Designing a minibinder against an anti-sigma factor antagonist

The target, an anti-sigma factor antagonist from a candidate division KSB1 bacterium: MLFHFYSAEQMMYCETRHENKVLIVSIASHETHFALAHELRTTVFQHIDNGERRMLVDLSRCEFIDSTFLGVLVGSAKKMNAAQGEFKLAGLGRNVRRLLQLTNLNRVFEAYENRQEALAAFYNCREVF

The starting design, a minibinder of 63 residues: MLERLREALEIAKRAANNEIAKEAAESLEDLFEAFETQGADEESLERYLQHLEAAIEYARQQQ

Backbone model:
Amino acid sequence: MLFHFYSAEQMMYCETRHENKVLIVSIASHETHFALAHELRTTVFQHIDNGERRMLVDLSRCEFIDSTFLGVLVGSAKKMNAAQGEFKLAGLGRNVRRLLQLTNLNRVFEAYENRQEALAAFYNCREVF
Amino acid sequence: MLERLREALEIAKRAANNEIAKEAAESLEDLFEAFETQGADEESLERYLQHLEAAIEYARQQQ
Repeated sequence: MLFHFYSAEQMMYCETRHENKVLIVSIASHETHFALAHELRTTVFQHIDNGERRMLVDLSRCEFIDSTFLGVLVGSAKKMNAAQGEFKLAGLGRNVRRLLQLTNLNRVFEAYENRQEALAAFYNCREVF
Repeated sequence: MLERLREALEIAKRAANNEIAKEAAESLEDLFEAFETQGADEESLERYLQHLEAAIEYARQQQ
């Protein structure tokens, strides 16, 4: 193992990078589980506490989410709203989109079909205000 | 049904005896509050109850 035999396996399901001053958190798992929800919460909350105000969670690789993970998404949106920032989702597959619609949580999130559309919306939403 | 879900959530919060379980309980509480605000239907609430019961069982196993 070249780097560290557990670098990618040390619960690193949340990959982060900046693009156009937006922090993109990409979920590298087909299904969510307890450890992934914990990692997402830790990642998001630490970055908001450190001053990030534009965040995108990219779910394009994720087909199924559980209630704990959905709760983390809700809590993240709430925390970002309280900080007067922007929190968006991108790449919702059919199963996740249906889950949000059935739970009426589609109204809580600004969700976009892909990363590119979500990134563009950060500037449009600010201009419309 | 919302009162039953609130009771189950409070049980999960009390059973959470480590930081990860406490974080999960807080996340589920956020979800519950969103359900209340957005008016989730009974089918969605029933599925949430099943997941909450699993979270309670997980928290008990961490003792």

The site was largely helical. On the target, F34, H38 and R41 lay along one stretch, S67 through K78 formed a second, and R98 through L105 ran from a helix into a loop. The binder laid its second helix across this surface, with further contacts from its third helix and the loop between them. Every structure and binding outcome here came from computational prediction, and none was measured in an experiment. Mutations always refer to the binder.

The first variant combined L31I and S44A. L31, in the second helix, had packed against target S67 and L70, while S44, in the third, had hydrogen-bonded to the backbone of target L102. The pair was predicted to strengthen binding and became the best design so far. I31 touched target L70 and L105, A44 packed on target L102, and binder D41 gained packing and a backbone hydrogen bond with that same leucine. A few contacts elsewhere were lost. Alanine may have let the loop settle against the target, though the credit could not be divided.

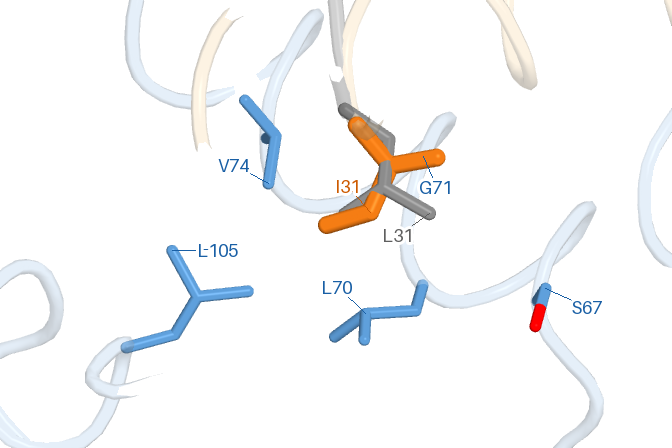
L31I near target S67, L70 and L105, with the old side chain in gray, the new one in orange and target residues in blue. Dashes in these pictures mark polar contacts in a single prediction; the text follows the consensus of the predictions, so the two can differ.

Next came E23N with D41A. E23, in the second helix, had a hydrogen bond to target H38 and a salt bridge to target R41, and the loop residue D41 lay against target L102. Predicted binding was weaker, and the model could not place the binder with confidence. Both mutations removed a negative charge, and losing the partner of the target's arginine was one plausible cost.

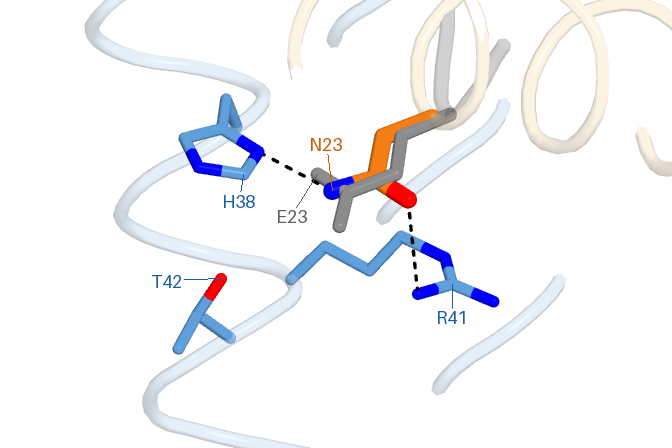
E23N beside target H38, R41 and T42.

E33A and A40V altered a second-helix glutamate paired with target K78 and a loop alanine that only grazed target L102, T103 and N104. The result was a large predicted loss. No reliable pose emerged, but alanine could not have kept the salt bridge, and a branched valine may have crowded the loop.

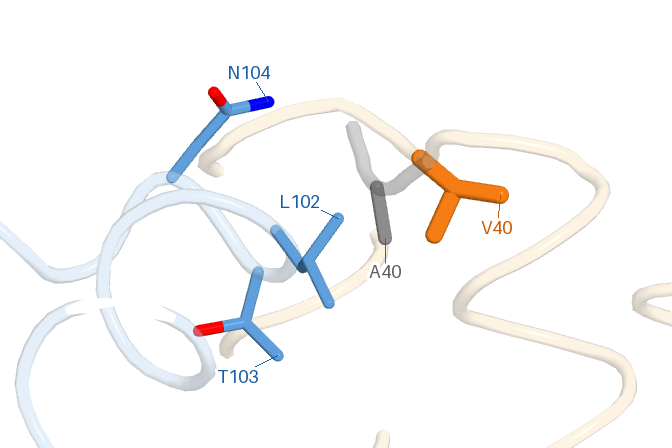
A40V overlaid on the earlier pose, near target L102, T103 and N104.

Two third-helix positions changed in E43W and H51S. E43 had formed a salt bridge with target R98 and packed on L102. H51 had nestled among target F34, D66, S67 and T68, hydrogen-bonding to both the side chain and the backbone of T68. This variant underperformed in silico and was dropped. W43 kept the leucine contact without the salt bridge, and S51 touched only target S67. Small gains elsewhere apparently did not repay the lost polar interactions.

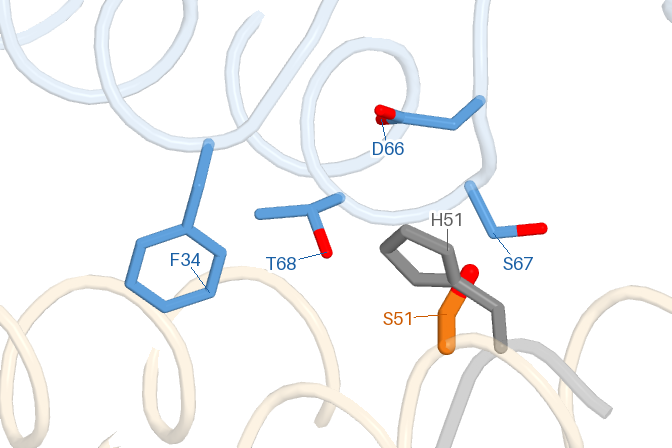
H51S among target F34, D66, S67 and T68.

Farther along that helix, A55L and Y58R replaced two residues that both rested on target F34. They were predicted to destabilize the complex severely, and the binder's placement became uncertain. Leucine may have needed too much room, or the charged arginine may have covered the phenyl ring less well than tyrosine.

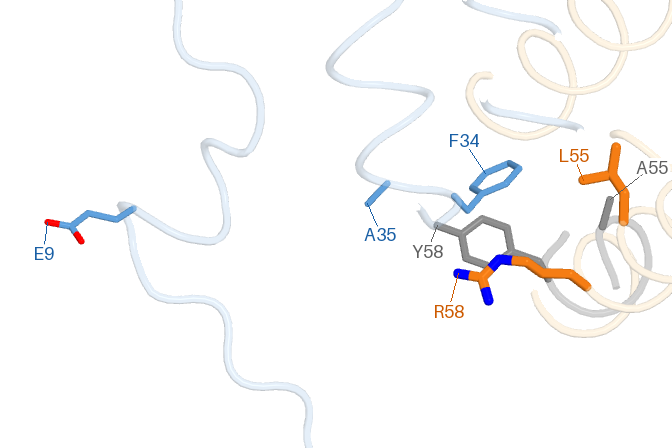
A55L and Y58R near target F34 and A35.

E33R and Y58H revisited the salt bridge to target K78 and the tyrosine on target F34. Predicted binding was much weaker, with no trustworthy pose to inspect. Arginine would have set a positive charge opposite a lysine, and histidine offered a smaller, more polar ring, so either could have contributed.

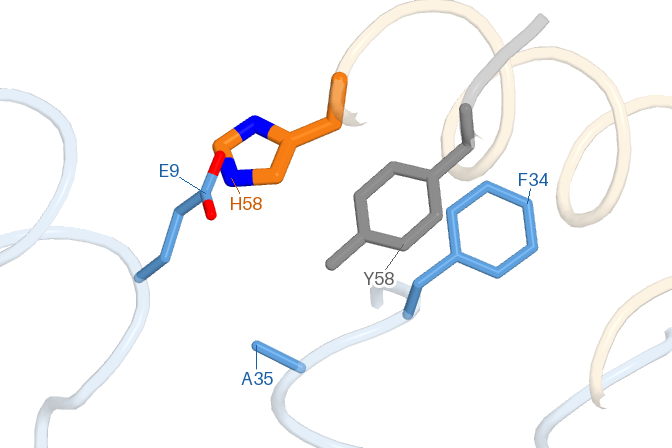
Y58H overlaid on the earlier pose, near target F34 and A35.

D41Y and A44I changed two residues that packed on target L102, with D41 also bonded to it backbone to backbone. The variant fell far behind in silico, and its binding mode was unresolved. A backbone hydrogen bond requires a close approach, which two bulkier side chains may have prevented.

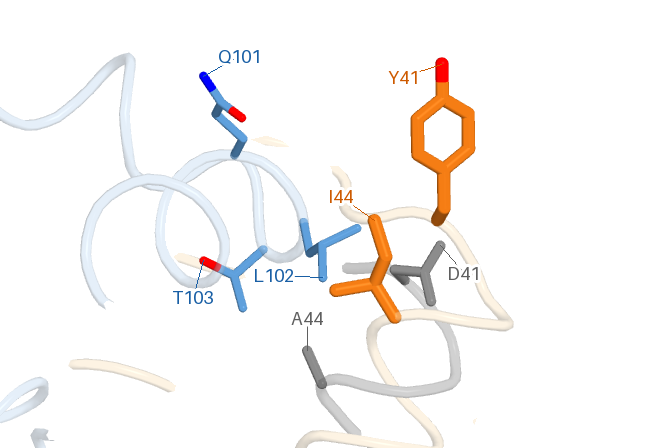
D41Y and A44I beside target Q101, L102 and T103.

In the second helix, E23D shortened the acid that engaged target H38 and R41, and S27A removed the hydroxyl from a serine lying on target G71 and V72. Together they gave a large predicted gain and became the best design so far. D23 kept both the hydrogen bond and the salt bridge, A27 added a contact with target T68, and binder I20 now reached target A35. Aspartate has less flexibility to lose on binding, while alanine favors a helix and buries no polar group. Either could have helped the helix sit closer.

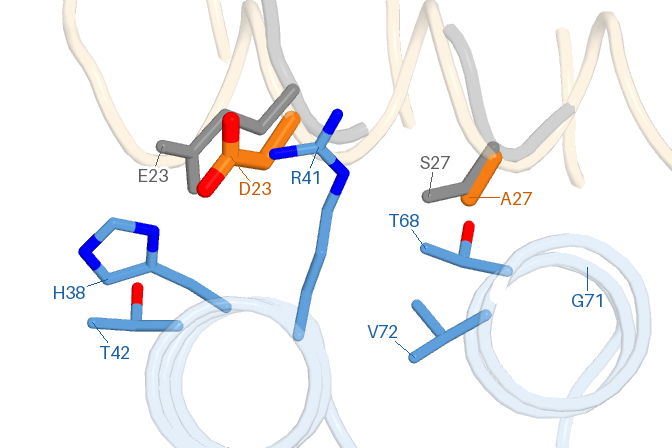
E23D and S27A with target H38, R41, T68, G71 and V72.

The following variant carried A24I and H51Q. A24, in the second helix, had touched target F34, and H51 had packed on target F34, D66, S67 and T68, with a hydrogen bond to T68. The pair was predicted to weaken binding greatly. I24 reached target T68 as well as F34, but Q51 kept only D66 and S67, and binder I20 lost target F34 and A35. The larger isoleucine may have displaced its neighbors, while glutamine did not reproduce the histidine's fit.

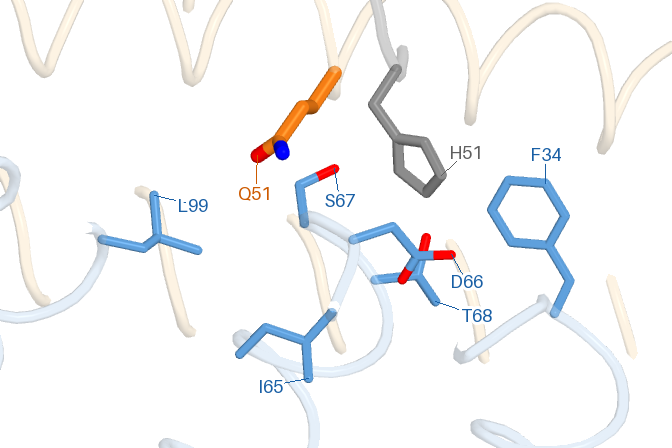
H51Q with target F34, D66, S67 and T68.

I20M was then paired with D41A. I20, early in the second helix, had covered target F34, A35 and H38, and D41 had held target L102 through packing and a backbone bond. A large predicted loss followed. M20 touched only target H38, whereas A41 preserved both interactions, as a side-chain change can when the hydrogen bond belongs to the backbone. Poorer packing at position 20 was a possible cause, although the aspartate may have had a role the contacts did not reveal.

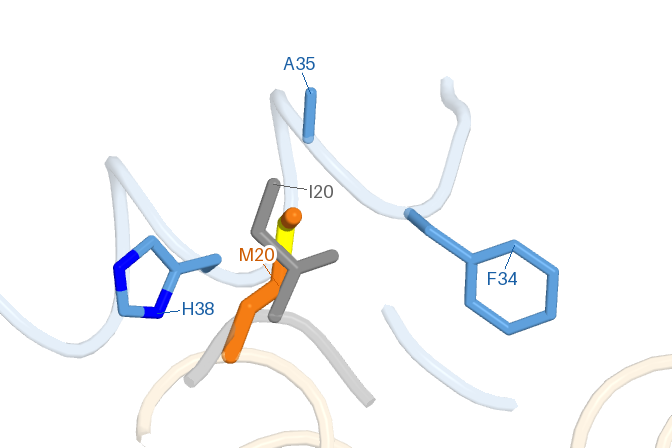
I20M beside target F34, A35 and H38.

E19Q and F35L lay toward opposite ends of the second helix, where E19 had just brushed target H38 and F35 had packed on target T103. Predicted binding was far weaker, and the model found no convincing arrangement. Since E19 contributed so little contact, the lost aromatic ring was the more obvious suspect, but it was not tested alone.

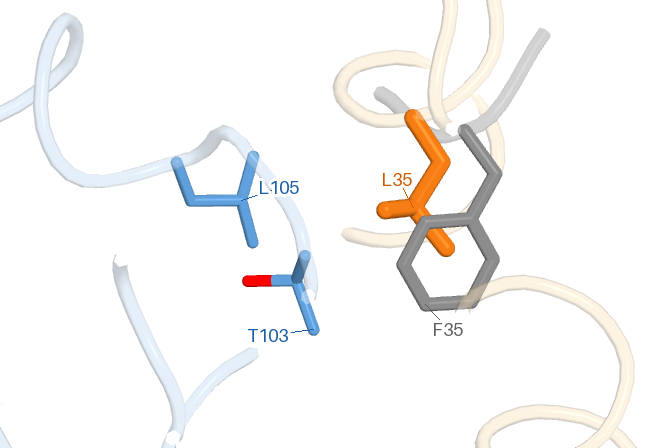
F35L near target T103 and L105.

F35Y added a hydroxyl to the ring on target T103, and A54D changed a third-helix alanine at the fringe of target F34. This combination badly underperformed in silico and yielded no dependable structure. Each mutation introduced polarity near hydrophobic surface, where shedding water may have been costly.

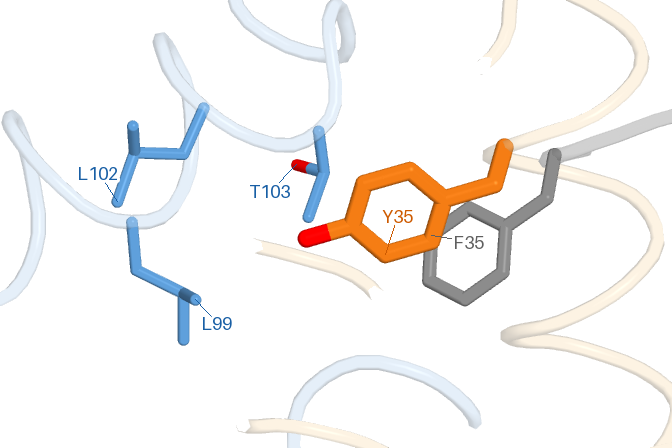
F35Y overlaid on the earlier pose, near target L99, L102 and T103.

A27S restored the original serine where alanine had packed on target T68, G71 and V72, and H51Q replaced the histidine hydrogen-bonded to target T68. The complex was predicted to be strongly destabilized, with the pose left in doubt. This agreed with a preference for alanine at 27, but H51Q had already appeared in a large loss and could have accounted for this one.

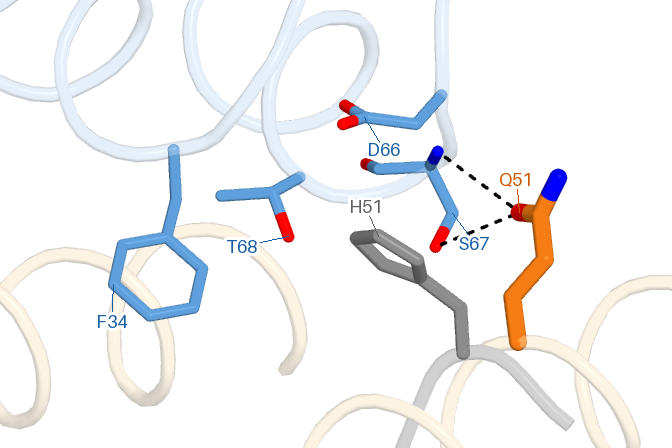
H51Q near target F34, D66, S67 and T68.

A40K and Y48M changed two residues with only marginal contacts, A40 near target L102 to N104 and Y48, in the third helix, near target S67. They were predicted to weaken binding sharply, and the binder could not be placed reliably. The contacts did not explain this; the residues may have supported the binder's own shape.

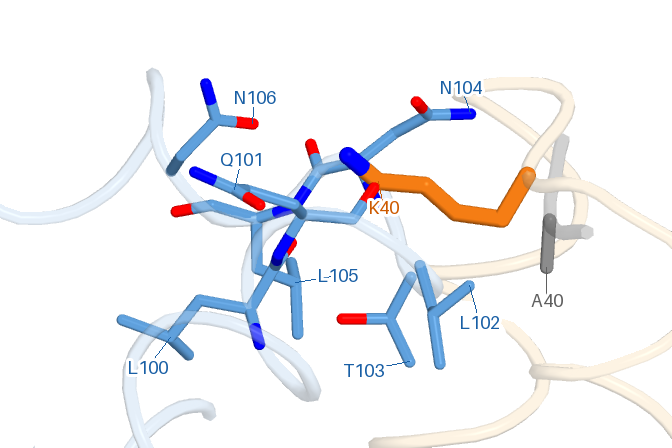
A40K overlaid on the earlier pose, beside target L100 through N106.

H51Y and Y58M altered two rings that touched target F34, the histidine also bonding to target T68. The variant greatly underperformed in silico, without a credible pose. Tyrosine may have been too long for the histidine's niche, and methionine lacked a flat aromatic face.

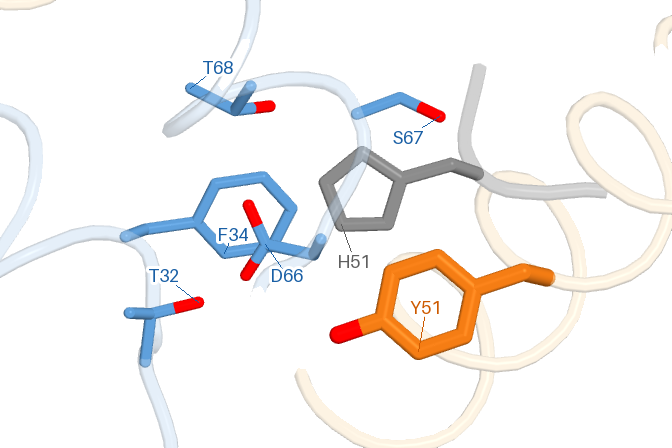
H51Y overlaid on the earlier pose, among target F34, D66, S67 and T68.

Another variant joined I20K, at the isoleucine on target F34, A35 and H38, with A40G, at the loop alanine skimming target L102 to N104. Predicted binding was much weaker and the docking uncertain. Lysine would have brought a charge to a largely nonpolar contact, and glycine may have loosened the loop.

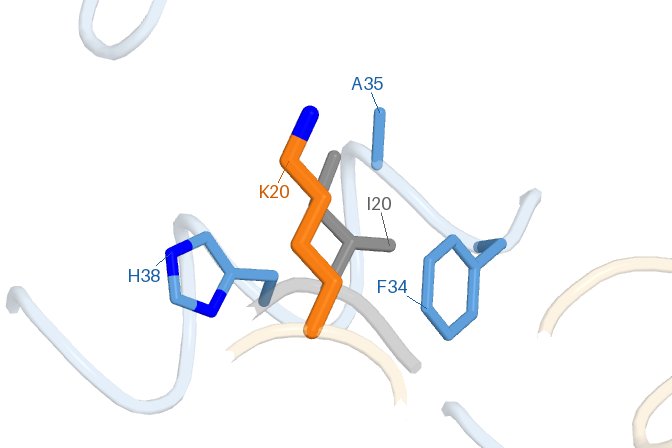
I20K near target F34, A35 and H38.

I31L returned leucine to the position where isoleucine had packed on target L70 and L105. With it came Q38N, at the end of the second helix, where glutamine had made a backbone hydrogen bond with target N104. This variant outperformed the best design so far in silico and replaced it. L31 again touched target S67 and L70, N38 kept the hydrogen bond, and binder D30 regained packing on target G75. Leucine generally suits a helix, and asparagine often suits a helix end. Since each swap at 31 had accompanied a gain, the partner mutations may have mattered more.

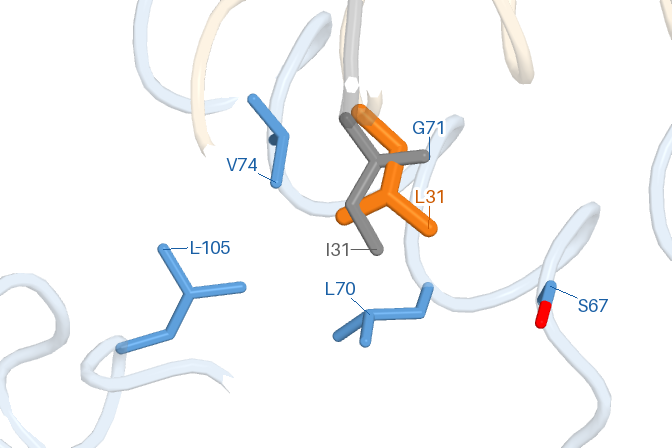
I31L with target S67, L70 and L105.

A24Y and D30E enlarged two second-helix residues. A24 had rested on target F34, while D30 had packed on target G75 and formed a salt bridge with K78. The outcome was a large predicted loss. E30 kept its interactions and added packing on the lysine, and Y24 reached target T68. However, binder I20 lost target A35, L28 lost target T68, and H51 lost target F34. As with isoleucine, bulk at 24 seemed to gain a contact at its neighbors' expense.

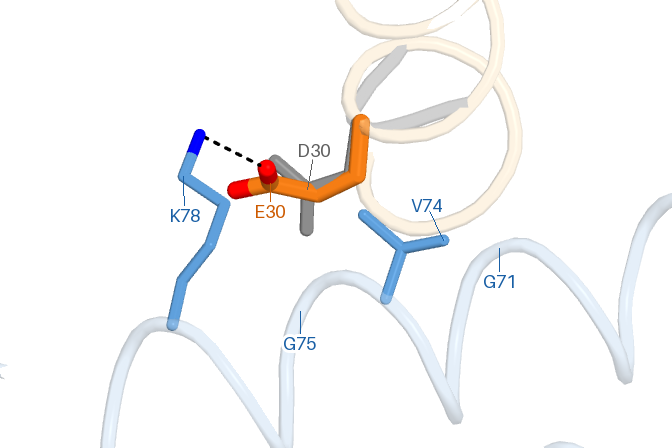
D30E beside target G71, V74, G75 and K78.

I20M and H51Q were also tried together, changing the isoleucine on target F34, A35 and H38 and the histidine anchored to target T68. They were predicted to destabilize the complex markedly. This time M20 kept its predecessor's contacts, while Q51 hydrogen-bonded to target S67 and gave up the histidine's packing. Binder A27 and L28 both lost target T68. Disruption around that threonine was the likelier cause, though a cost from methionine could not be excluded.

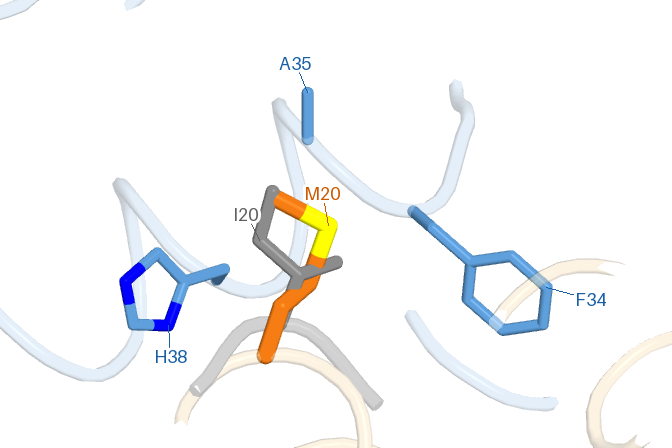
I20M with target F34, A35 and H38.

The best design overall came from the I31L and Q38N variant. It differed from the start by E23D, S27A, Q38N and S44A, had a confidently modelled interface, and was predicted to bind much more strongly.

Its sequence: MLERLREALEIAKRAANNEIAKDAAEALEDLFEAFETNGADEEALERYLQHLEAAIEYARQQQ

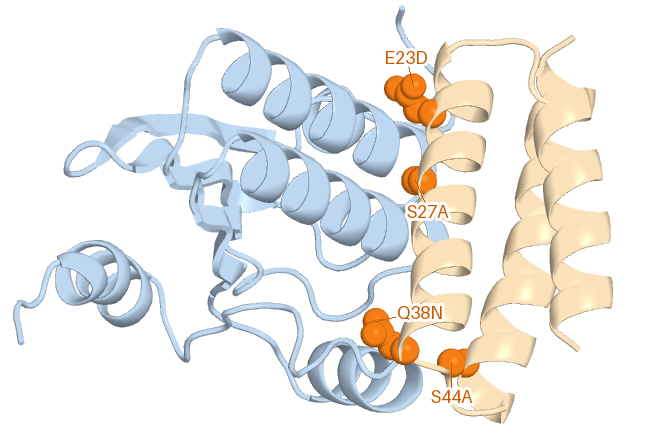
The final complex, with the target in pale blue, the binder in pale orange and side chains that differ from the start as orange spheres.

Because mutations came in pairs, the preferences at single positions remained inferences. Around target F34, the predictions favored a branched hydrophobic residue at binder position 20, small alanines at 24 and 55, and tyrosine at 58. They favored histidine at 51, which both packed there and hydrogen-bonded to target T68; every variant replacing it did worse. The target surface from S67 to V72 suited alanine at 27 and leucine at 28 and 31, with isoleucine also tolerated at 31. Acidic residues met the target's positive charges: D23 and E26 at R41, D30 and E33 at K78, and E43 at R98. Near target L102 to N104, the predictions favored phenylalanine at 35, alanines at 40 and 44, and backbone hydrogen bonds from N38, G39 and D41. The changes they disfavored were adding bulk at the closely packed alanines, putting polar groups against hydrophobic surface, and removing or reversing the charges that formed salt bridges.